Biochemist: The target is L-2-amino-thiazoline-4-carboxylic acid hydrolase from an unclassified Treponema.

Target sequence: MANIVNVPSIKEEKIDLARMCIEHRATWMALTYEEMEKAGMDAEKITRAAVKRCGNIHGLGIKARCSDPSDVTVFNEVFLFEDGKKNFEINVTDVDKKHLNAEFHYCALVAAWQKLGLSKEKIELFCDIAMDGDRGIAESMGLKFELGDTISHGCATCKLEFRK

Starting nanobody, numbered sequentially along the chain: QVQLVESGGGLVQAGGSLRLSCAASGATISVLDWTWFRQAPGKEREFVAAVLLYGGPKTYLPSVKGRFTISRDNAKNTVYLQMSSLKPEDTAVYYCGGVVINKDNLADIKLYWGQGTQVTVSS

A model of the two together, with the target as the first chain:
């Protein structure tokens, strides 16, 4: 199994604080998931539903701020604003009115799960569950979402696509 | 049925001030995010200001920053836009938007828009 390489290159106090908050929510997700399993619940189904619903809320907020919600270049400007991109070290690789491709070079969620000592299989699962947030954003925007490579599978970046 | 209703528009001289209000009506609702947009005749719709659920920085169109202030009163489900130092180029129909959640069913969340209120700034 490929080793997870997840090393930040941005070192700024405000980004460190934002990442601390991202790691805190990732820790809550992991612990809540484990408690659901201990209670005999379908933790994956429940967690995916909650994360996607949070994404739907987030996506409606983005849509509300889009000057033209049918134009994916406007979606990009609102969703991946300059300072926010630093949290996950995001590079927009291609964007036009119909699609957005982005690469995430660091994931604070994965960093938290590594620190908790979770198995590689659990980190892979939790990464995919977290993408239900992006699936929820896409749903609220009326876009399709596709996930390519991920850091949790040992790839250099996470590759995300939103398209009409 | 949820409705957003703007008020406070009108005719004002350049350099003057107006305060727009937008109230959300409906049973058992909260508004998460508020936005203001405007549209002048023959122009595309333009973002003006937003205030978010989490109370982070308010955002403004650069040309109105320092002149316009967005605020909210959660107890009244109301958003305000205080406009000062008004210019003729601020003339437009102003619309509020809101991401509204049903407190009895958190899966019931939608984006609503008001019908708009006219602001006319004469020179």
């Amino acid at each position: 199994m490929a080793n997870i390489v997840n090393v930040p290159s941005i070192k700024e106090e405000k980004i460190d604080l934002a990442r601390m908050c991202i790691e805190h929510r990732a820790t809550w997700m992991a612990l809540t998931y484990e408690e659901m399993e201990k209670a005999g619940m379908d933790a994956e189904k429940i967690t995916r539903a909650a994360v996607k619903r949070c994404g739907n809320i987030h996506g409606l907020g983005i849509k509300a701020r889009c000057s033209d919600p049918s134009d994916v270049t406007v979606f990009n400007e609102v969703f991946l604003f300059e300072d926010g991109k630093k949290n996950f070290e995001i590079n927009v690789t291609d964007v036009d009115k119909k699609h957005l491709n982005a690469e995430f070079h660091y994931c604070a969620l994965v960093a938290a799960w590594q620190k908790l000592g979770l198995s590689k299989e659990k980190i892979e699962l939790f990464c995919d569950i977290a993408m239900d947030g992006d699936r929820g954003i896409a749903e609220s925007m009326g876009l399709k979402f596709e996930l390519g490579d991920t850091i949790s599978h040992g790839c250099a970046t996470c590759k995300l696509e939103f398209r009409k | 049925q949820v409705q957003l209703v703007e008020s406070g528009g009108g005719l004002v001289q350049a350099g003057g001030s107006l305060r727009l209000s937008c109230a959300a009506s409906g049973a058992t609702i909260s508004v998460l995010d508020w936005t203001w947009f405007r549209q002048a005749p023959g122009k595309e719709r333009e973002f003006v200001a937003a205030v978010l659920l989490y109370g982070g920085p308010k955002t403004y169109l650069p040309s109105v920053k320092g002149r316009f202030t967005i605020s909210r009163d959660n107890a009244k489900n109301t958003v305000y836009l205080q406009m000062s130092s008004l210019k003729p180029e601020d003339t437009a129909v102003y619309y509020c938007g809101g991401v509204v959640i049903n407190k009895d069913n958190l899966a019931d969340i939608k984006l609503y828009w008001g019908q708009g209120t006219q602001v006319t700034v004469s020179s």

Structural biologist: All structures and effects of edits here are computed predictions, not measurements.

Biochemist: Is D33E an upgrade?

Structural biologist: Yes, a predicted upgrade. In the binder's CDR1, D33 only grazes target G61. Glutamate rests against G61 and forms a salt bridge with target R65, probably because its extra methylene brings the charge within reach. Binder L53 also meets target I57, while binder T35 loses its packing against target A64. This becomes the baseline.

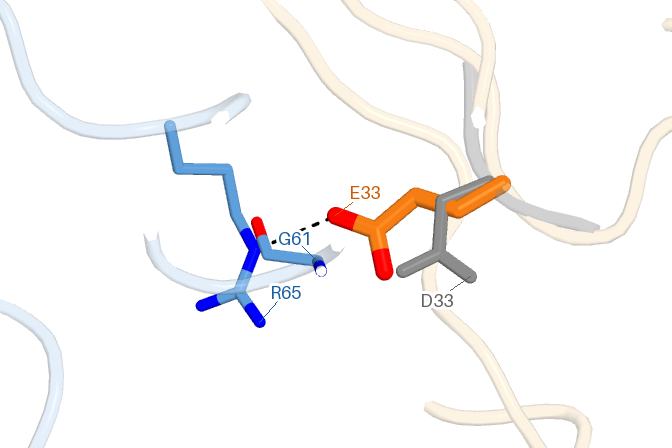
D33E beside target G61 and R65, with the old side chain gray, the new one orange and target residues blue. Throughout, dashed lines are the polar contacts of just the one model drawn; only those that persist from model to model count as bonds in the text.

Biochemist: So if I introduce V99M+L106F, does binding go down?

Structural biologist: Yes, predicted binding drops. In CDR3, M99 keeps valine's contact with target L60, and F106, like leucine, only brushes target R53. Binder E33 loses target G61, and binder L53 loses target I57. The added bulk may shift the fit, though neither edit can be singled out.

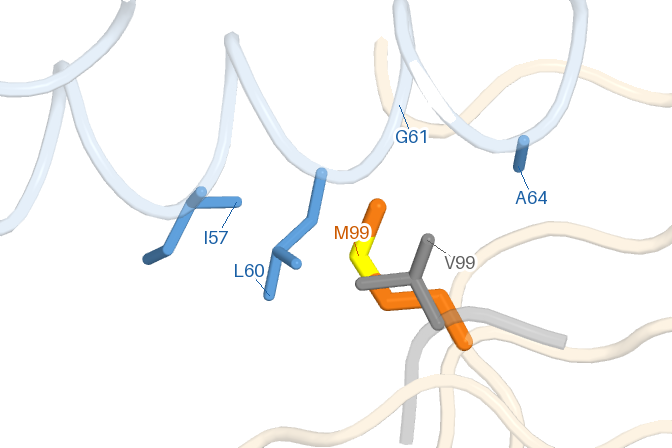
V99M with target I57, L60, G61 and A64.

Biochemist: Up, down, or flat: how does L53F+Y54R+L106F affect binding?

Structural biologist: Down, in the prediction. In CDR2, L53 leans on target I57 and Y54 skims target C54 and I57, but neither replacement holds a steady contact. F106 stays marginal at target R53. The lost hydrophobic contact may outweigh binder T35 settling back against target A64.

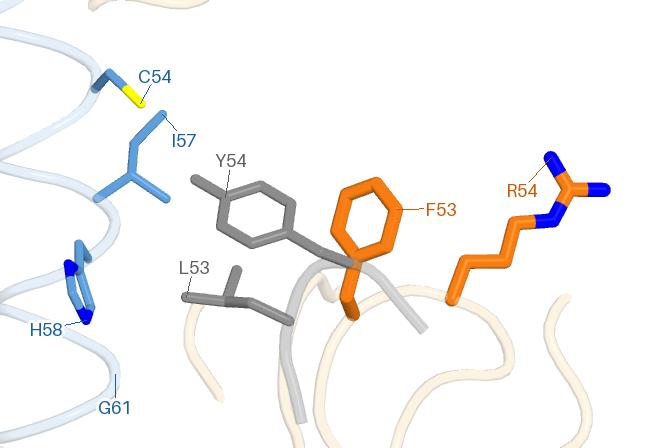
L53F+Y54R with target C54, I57, H58 and G61.

Biochemist: Is V99R+K110R an upgrade?

Structural biologist: No, a large predicted downgrade. In the baseline, V99 sits against target L60, which K110 just grazes. The variant cannot be placed reliably, so its contacts are unknown. A long, charged arginine plausibly fits badly in valine's small hydrophobic site.

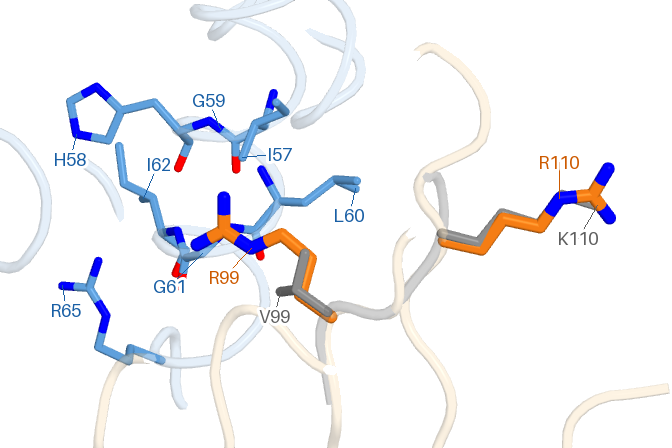
V99R+K110R laid onto the baseline pose, with target I57 through I62 and R65.

Biochemist: If I introduce L106M+A107P, does binding go down?

Structural biologist: Yes, it is predicted to drop. Both original CDR3 residues lightly touch target R53; P107 still does, while M106 has no stable partner. Proline could constrain the loop, but these small contact changes don't explain the loss.

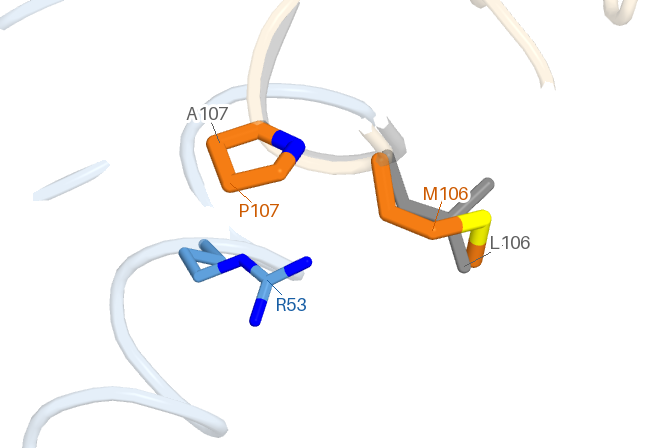
L106M+A107P near target R53.

Biochemist: Up, down, or flat for A107K+K110D+L111Q?

Structural biologist: Down, as modelled. K107 lies more closely against target R53 than alanine does, and position 110 still only skims target L60. Replacing L111 with glutamine keeps target A64 but gives up K63, and binder W113 loses A64. This end of CDR3 may need a nonpolar side chain.

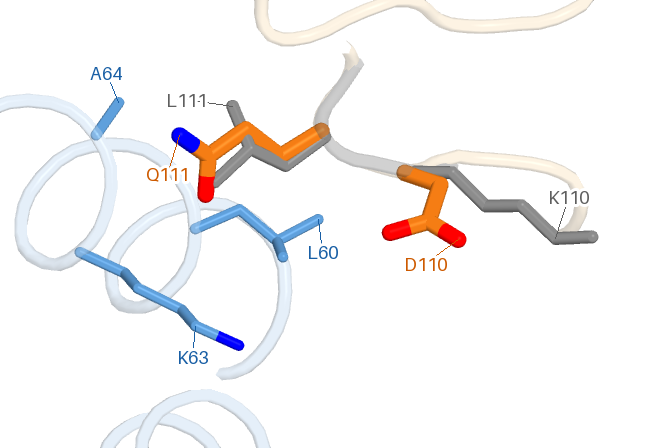
K110D+L111Q with target L60, K63 and A64.

Biochemist: Is L52M+P57R an upgrade?

Structural biologist: Yes, a computed upgrade. In CDR2, M52 lies against target R65 as leucine does, while R57 just reaches target F81, where proline has no steady contact. Binder T35 regains its packing with target A64, and binder L53 loses target I57. The longer side chains may help, but the contacts show no clear cause. Both edits join the baseline.

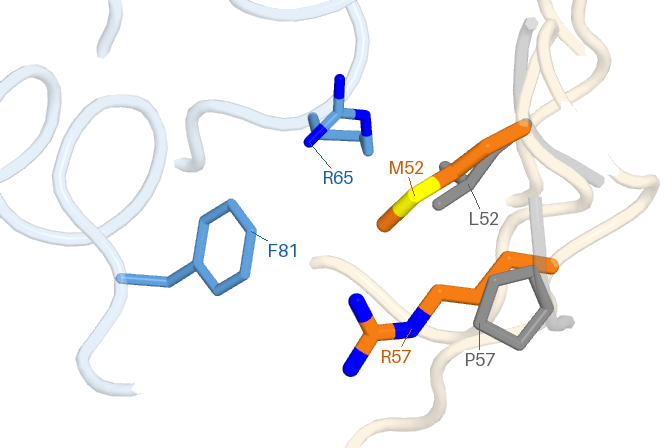
L52M+P57R with target R65 and F81.

Biochemist: So if I introduce E33Y+I109S+L111I, does binding go down?

Structural biologist: Yes, predicted binding drops sharply. Y33 keeps target G61 but, being uncharged, forfeits the salt bridge to R65. I109 presses on target I57, whereas the small, polar serine only brushes I57 and L60. I111 adds target L60 to K63 and A64, yet binder W113 loses A64. Removing both a charge pair and hydrophobic contact likely accounts for the drop.

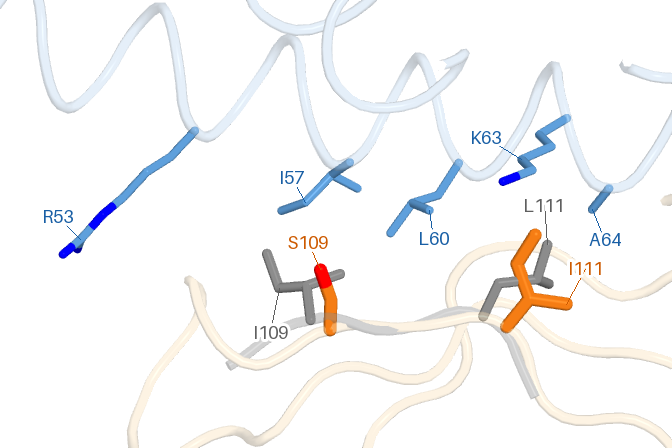
I109S+L111I with target R53, I57, L60, K63 and A64.

Biochemist: Up, down, or flat: what does V99S do?

Structural biologist: Far down, by prediction. Serine loses valine's contact with target L60. Binder L111 picks up L60 and binder Y54 meets target H58, while binder T35 loses its packing on target A64. As a lone edit, this suggests that valine's hydrophobic contact is hard to replace from elsewhere.

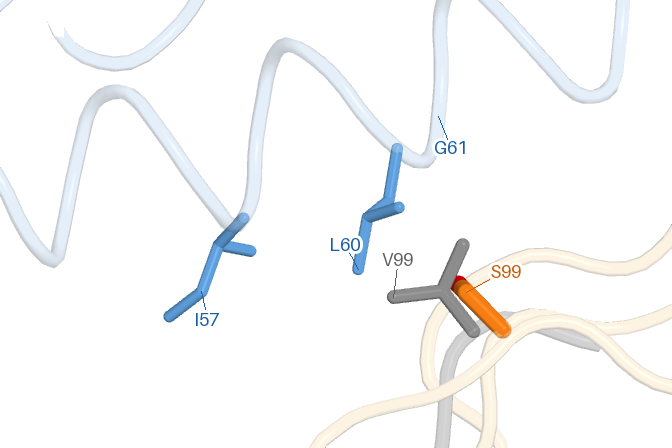
V99S with target I57, L60 and G61.

Biochemist: Is M52E+I109V an upgrade?

Structural biologist: Yes, an expected upgrade. E52 keeps methionine's contact with target R65 and adds a salt bridge. V109 touches target L60 as well as I57, isoleucine's partner. Binder E33, L53 and R57 also settle against target R65, I57 and F81, respectively. Another acid beside the arginine is a plausible cause, though the edits aren't separated. Both enter the baseline.

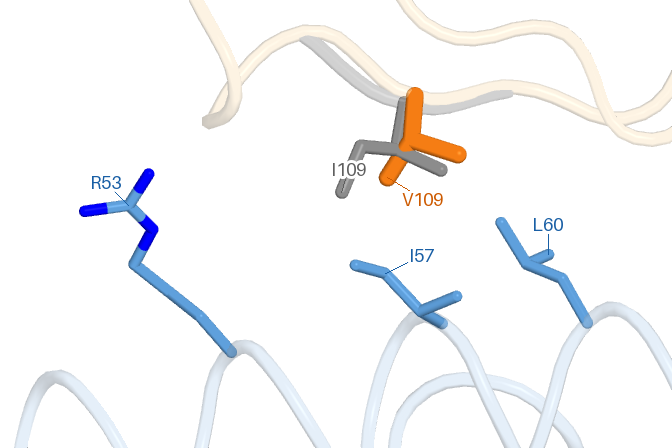
I109V with target R53, I57 and L60.

Biochemist: If I introduce Y54L+V99I, does binding go down?

Structural biologist: Yes, modelled binding drops. L54 loses tyrosine's faint touch on target C54, and I99 reaches target G61 as well as L60. Binder E33 loses its packing with target G61 and R65, binder L53 leaves target I57, and binder R57 nears the similarly charged R65. Isoleucine's extra carbon may crowd E33.

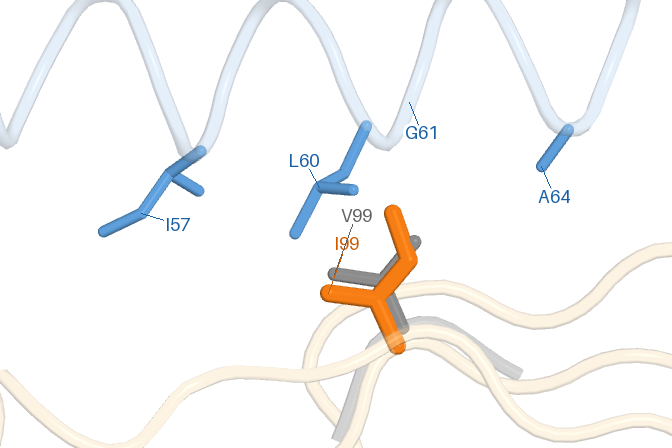
V99I with target I57, L60, G61 and A64.

Biochemist: Up, down, or flat for the E52F+L106F variant?

Structural biologist: Far down, as computed. F52 still lies against target R65 but cannot form glutamate's salt bridge, and F106 remains peripheral at target R53. Binder E33 and L53 lose their packing with target R65 and I57, respectively. The missing charge is the likeliest cause, although L106F may contribute.

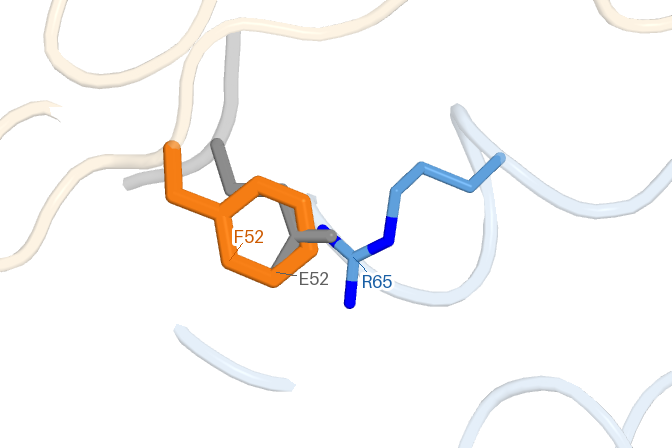
E52F beside target R65.

Biochemist: Is Y54F an upgrade?

Structural biologist: No, more of a predicted sidegrade. Without its hydroxyl, the ring trades a glancing contact with target C54 for a closer one with H58. That alone seems to add little, and the baseline keeps tyrosine.

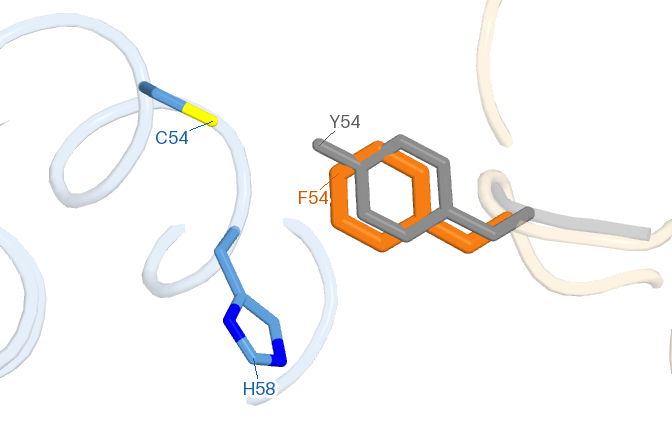
Y54F with target C54 and H58.

Biochemist: So if I introduce L32I+T35I+Y54H, does binding go down?

Structural biologist: Yes, it is expected to drop. I35 still touches target A64 but lacks threonine's hydroxyl and loses the hydrogen bond to that backbone, a likely cost. Position 32 still grazes target I57, while H54 loses the light touch on target C54. Binder E33, L53 and L111 also lose packing against target R65, I57 and K63, respectively.

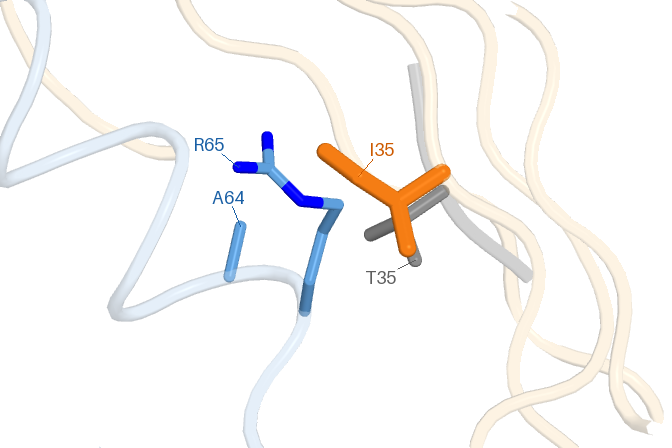
T35I with target A64 and R65.

Biochemist: Up, down, or flat: how does N105D affect binding?

Structural biologist: Flat, in the prediction. Neither side chain at this CDR3 position steadily touches the target, so the new charge presumably has no partner. Binder R57 approaches target R65 and binder L53 leaves target I57, with little net effect. The baseline stays.

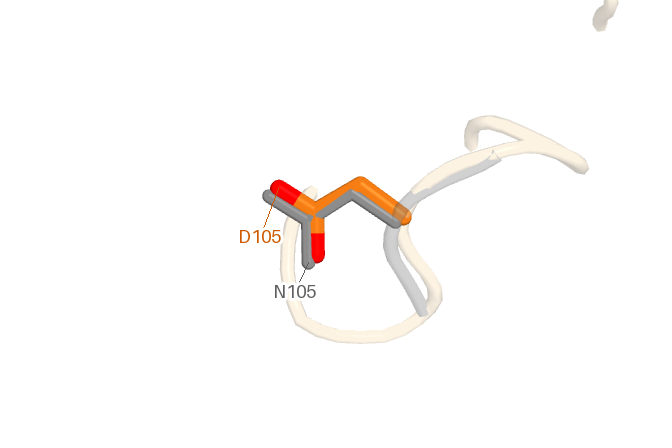
N105D, with no target residue close enough to draw.

Biochemist: Is E52L+V109I an upgrade?

Structural biologist: No, a predicted downgrade. I109 contacts target I57 and L60 just as valine does, whereas L52 touches target R65 without the salt bridge. Binder E33, L53 and R57 lose packing with target R65, I57 and F81, respectively. This again points toward the acid at 52, without isolating it.

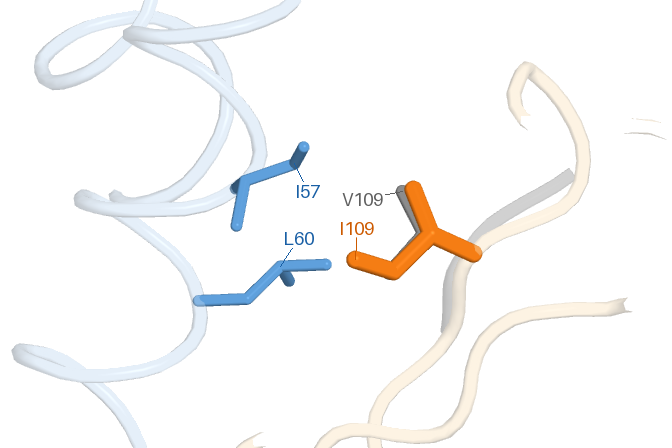
V109I with target I57 and L60.

Biochemist: If I introduce L53N+Y54F+L106T, does binding go down?

Structural biologist: No, predicted binding goes up. Where L106 only grazes target R53, threonine hydrogen-bonds to it, with the backbone also taking part. F54 moves from skimming target C54 to resting on H58, and N53 keeps just a trace of leucine's contact with target I57. Binder E33 loses its packing with target R65, and binder R57 nears that positive charge. Since Y54F alone is flat, the hydrogen bonds are an attractive explanation, but the edits may cooperate. All three join the baseline.

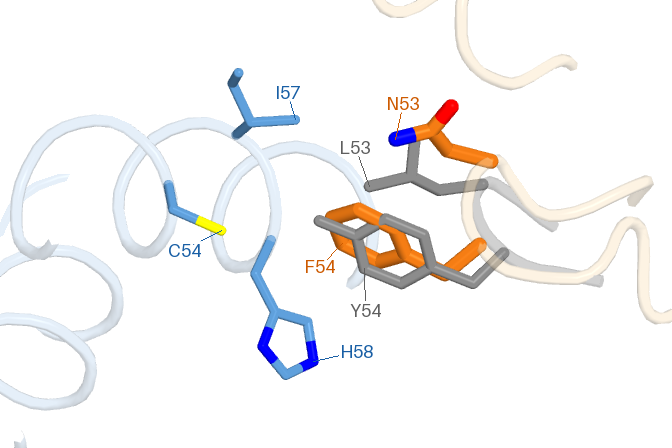
L53N+Y54F with target C54, I57 and H58.

Biochemist: Up, down, or flat for A50D+L111N?

Structural biologist: Down, as modelled. In CDR2, D50 keeps alanine's contact with target R65 and adds a salt bridge. N111 leaves target K63 and A64 to touch L60 and hydrogen-bond to its backbone. Binder T35 loses both its hydrogen bond and its packing at target A64. The new polar contacts apparently fail to repay those losses.

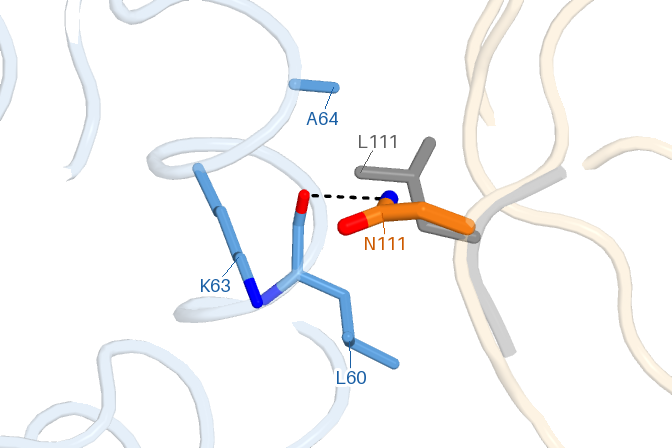
L111N with target L60, K63 and A64.

Biochemist: Which design comes out best overall?

Structural biologist: The one carrying D33E+L52E+L53N+Y54F+P57R+L106T+I109V. It is predicted to be far better than the start, with a confidently modelled interface.

Final sequence: QVQLVESGGGLVQAGGSLRLSCAASGATISVLEWTWFRQAPGKEREFVAAVENFGGRKTYLPSVKGRFTISRDNAKNTVYLQMSSLKPEDTAVYYCGGVVINKDNTADVKLYWGQGTQVTVSS

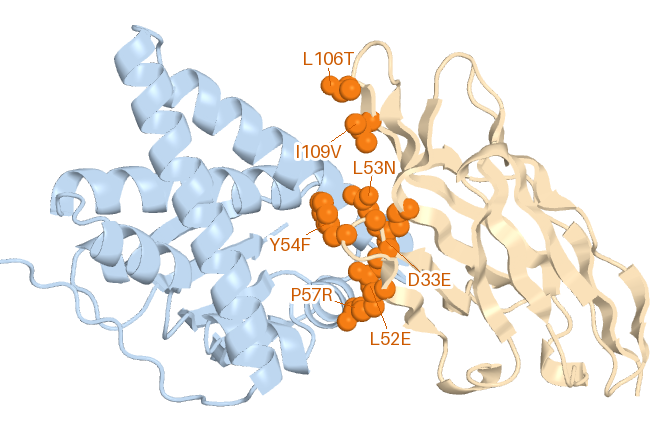
The final complex, with the target pale blue, the binder pale orange and side chains that differ from the start as orange spheres.

Biochemist: What does this target want from a binder?

Structural biologist: The predictions favor glutamates at binder positions 33 and 52, paired with target R65, which binder F37, F47 and A50 also surround. Nearby, they favor keeping the hydrogen bond from binder T35 to the target's A64 backbone, while framework R45 bonds to the backbone of target C66.

Along the target helix, they favor aliphatic side chains: binder V99 against L60, V109 against I57 and L60, and L111 against K63 and A64. At the edges, the best design sets binder T106 by target R53, F54 by target H58 and R57 by target F81, though each arrives with other edits.

They argue against removing either glutamate, making position 99 larger or polar, and putting polar residues at 109 or 111. Every variant with F106 also fares worse, though that edit never appears alone. Even an added salt bridge can accompany weaker predicted binding when the contacts around target A64 are lost.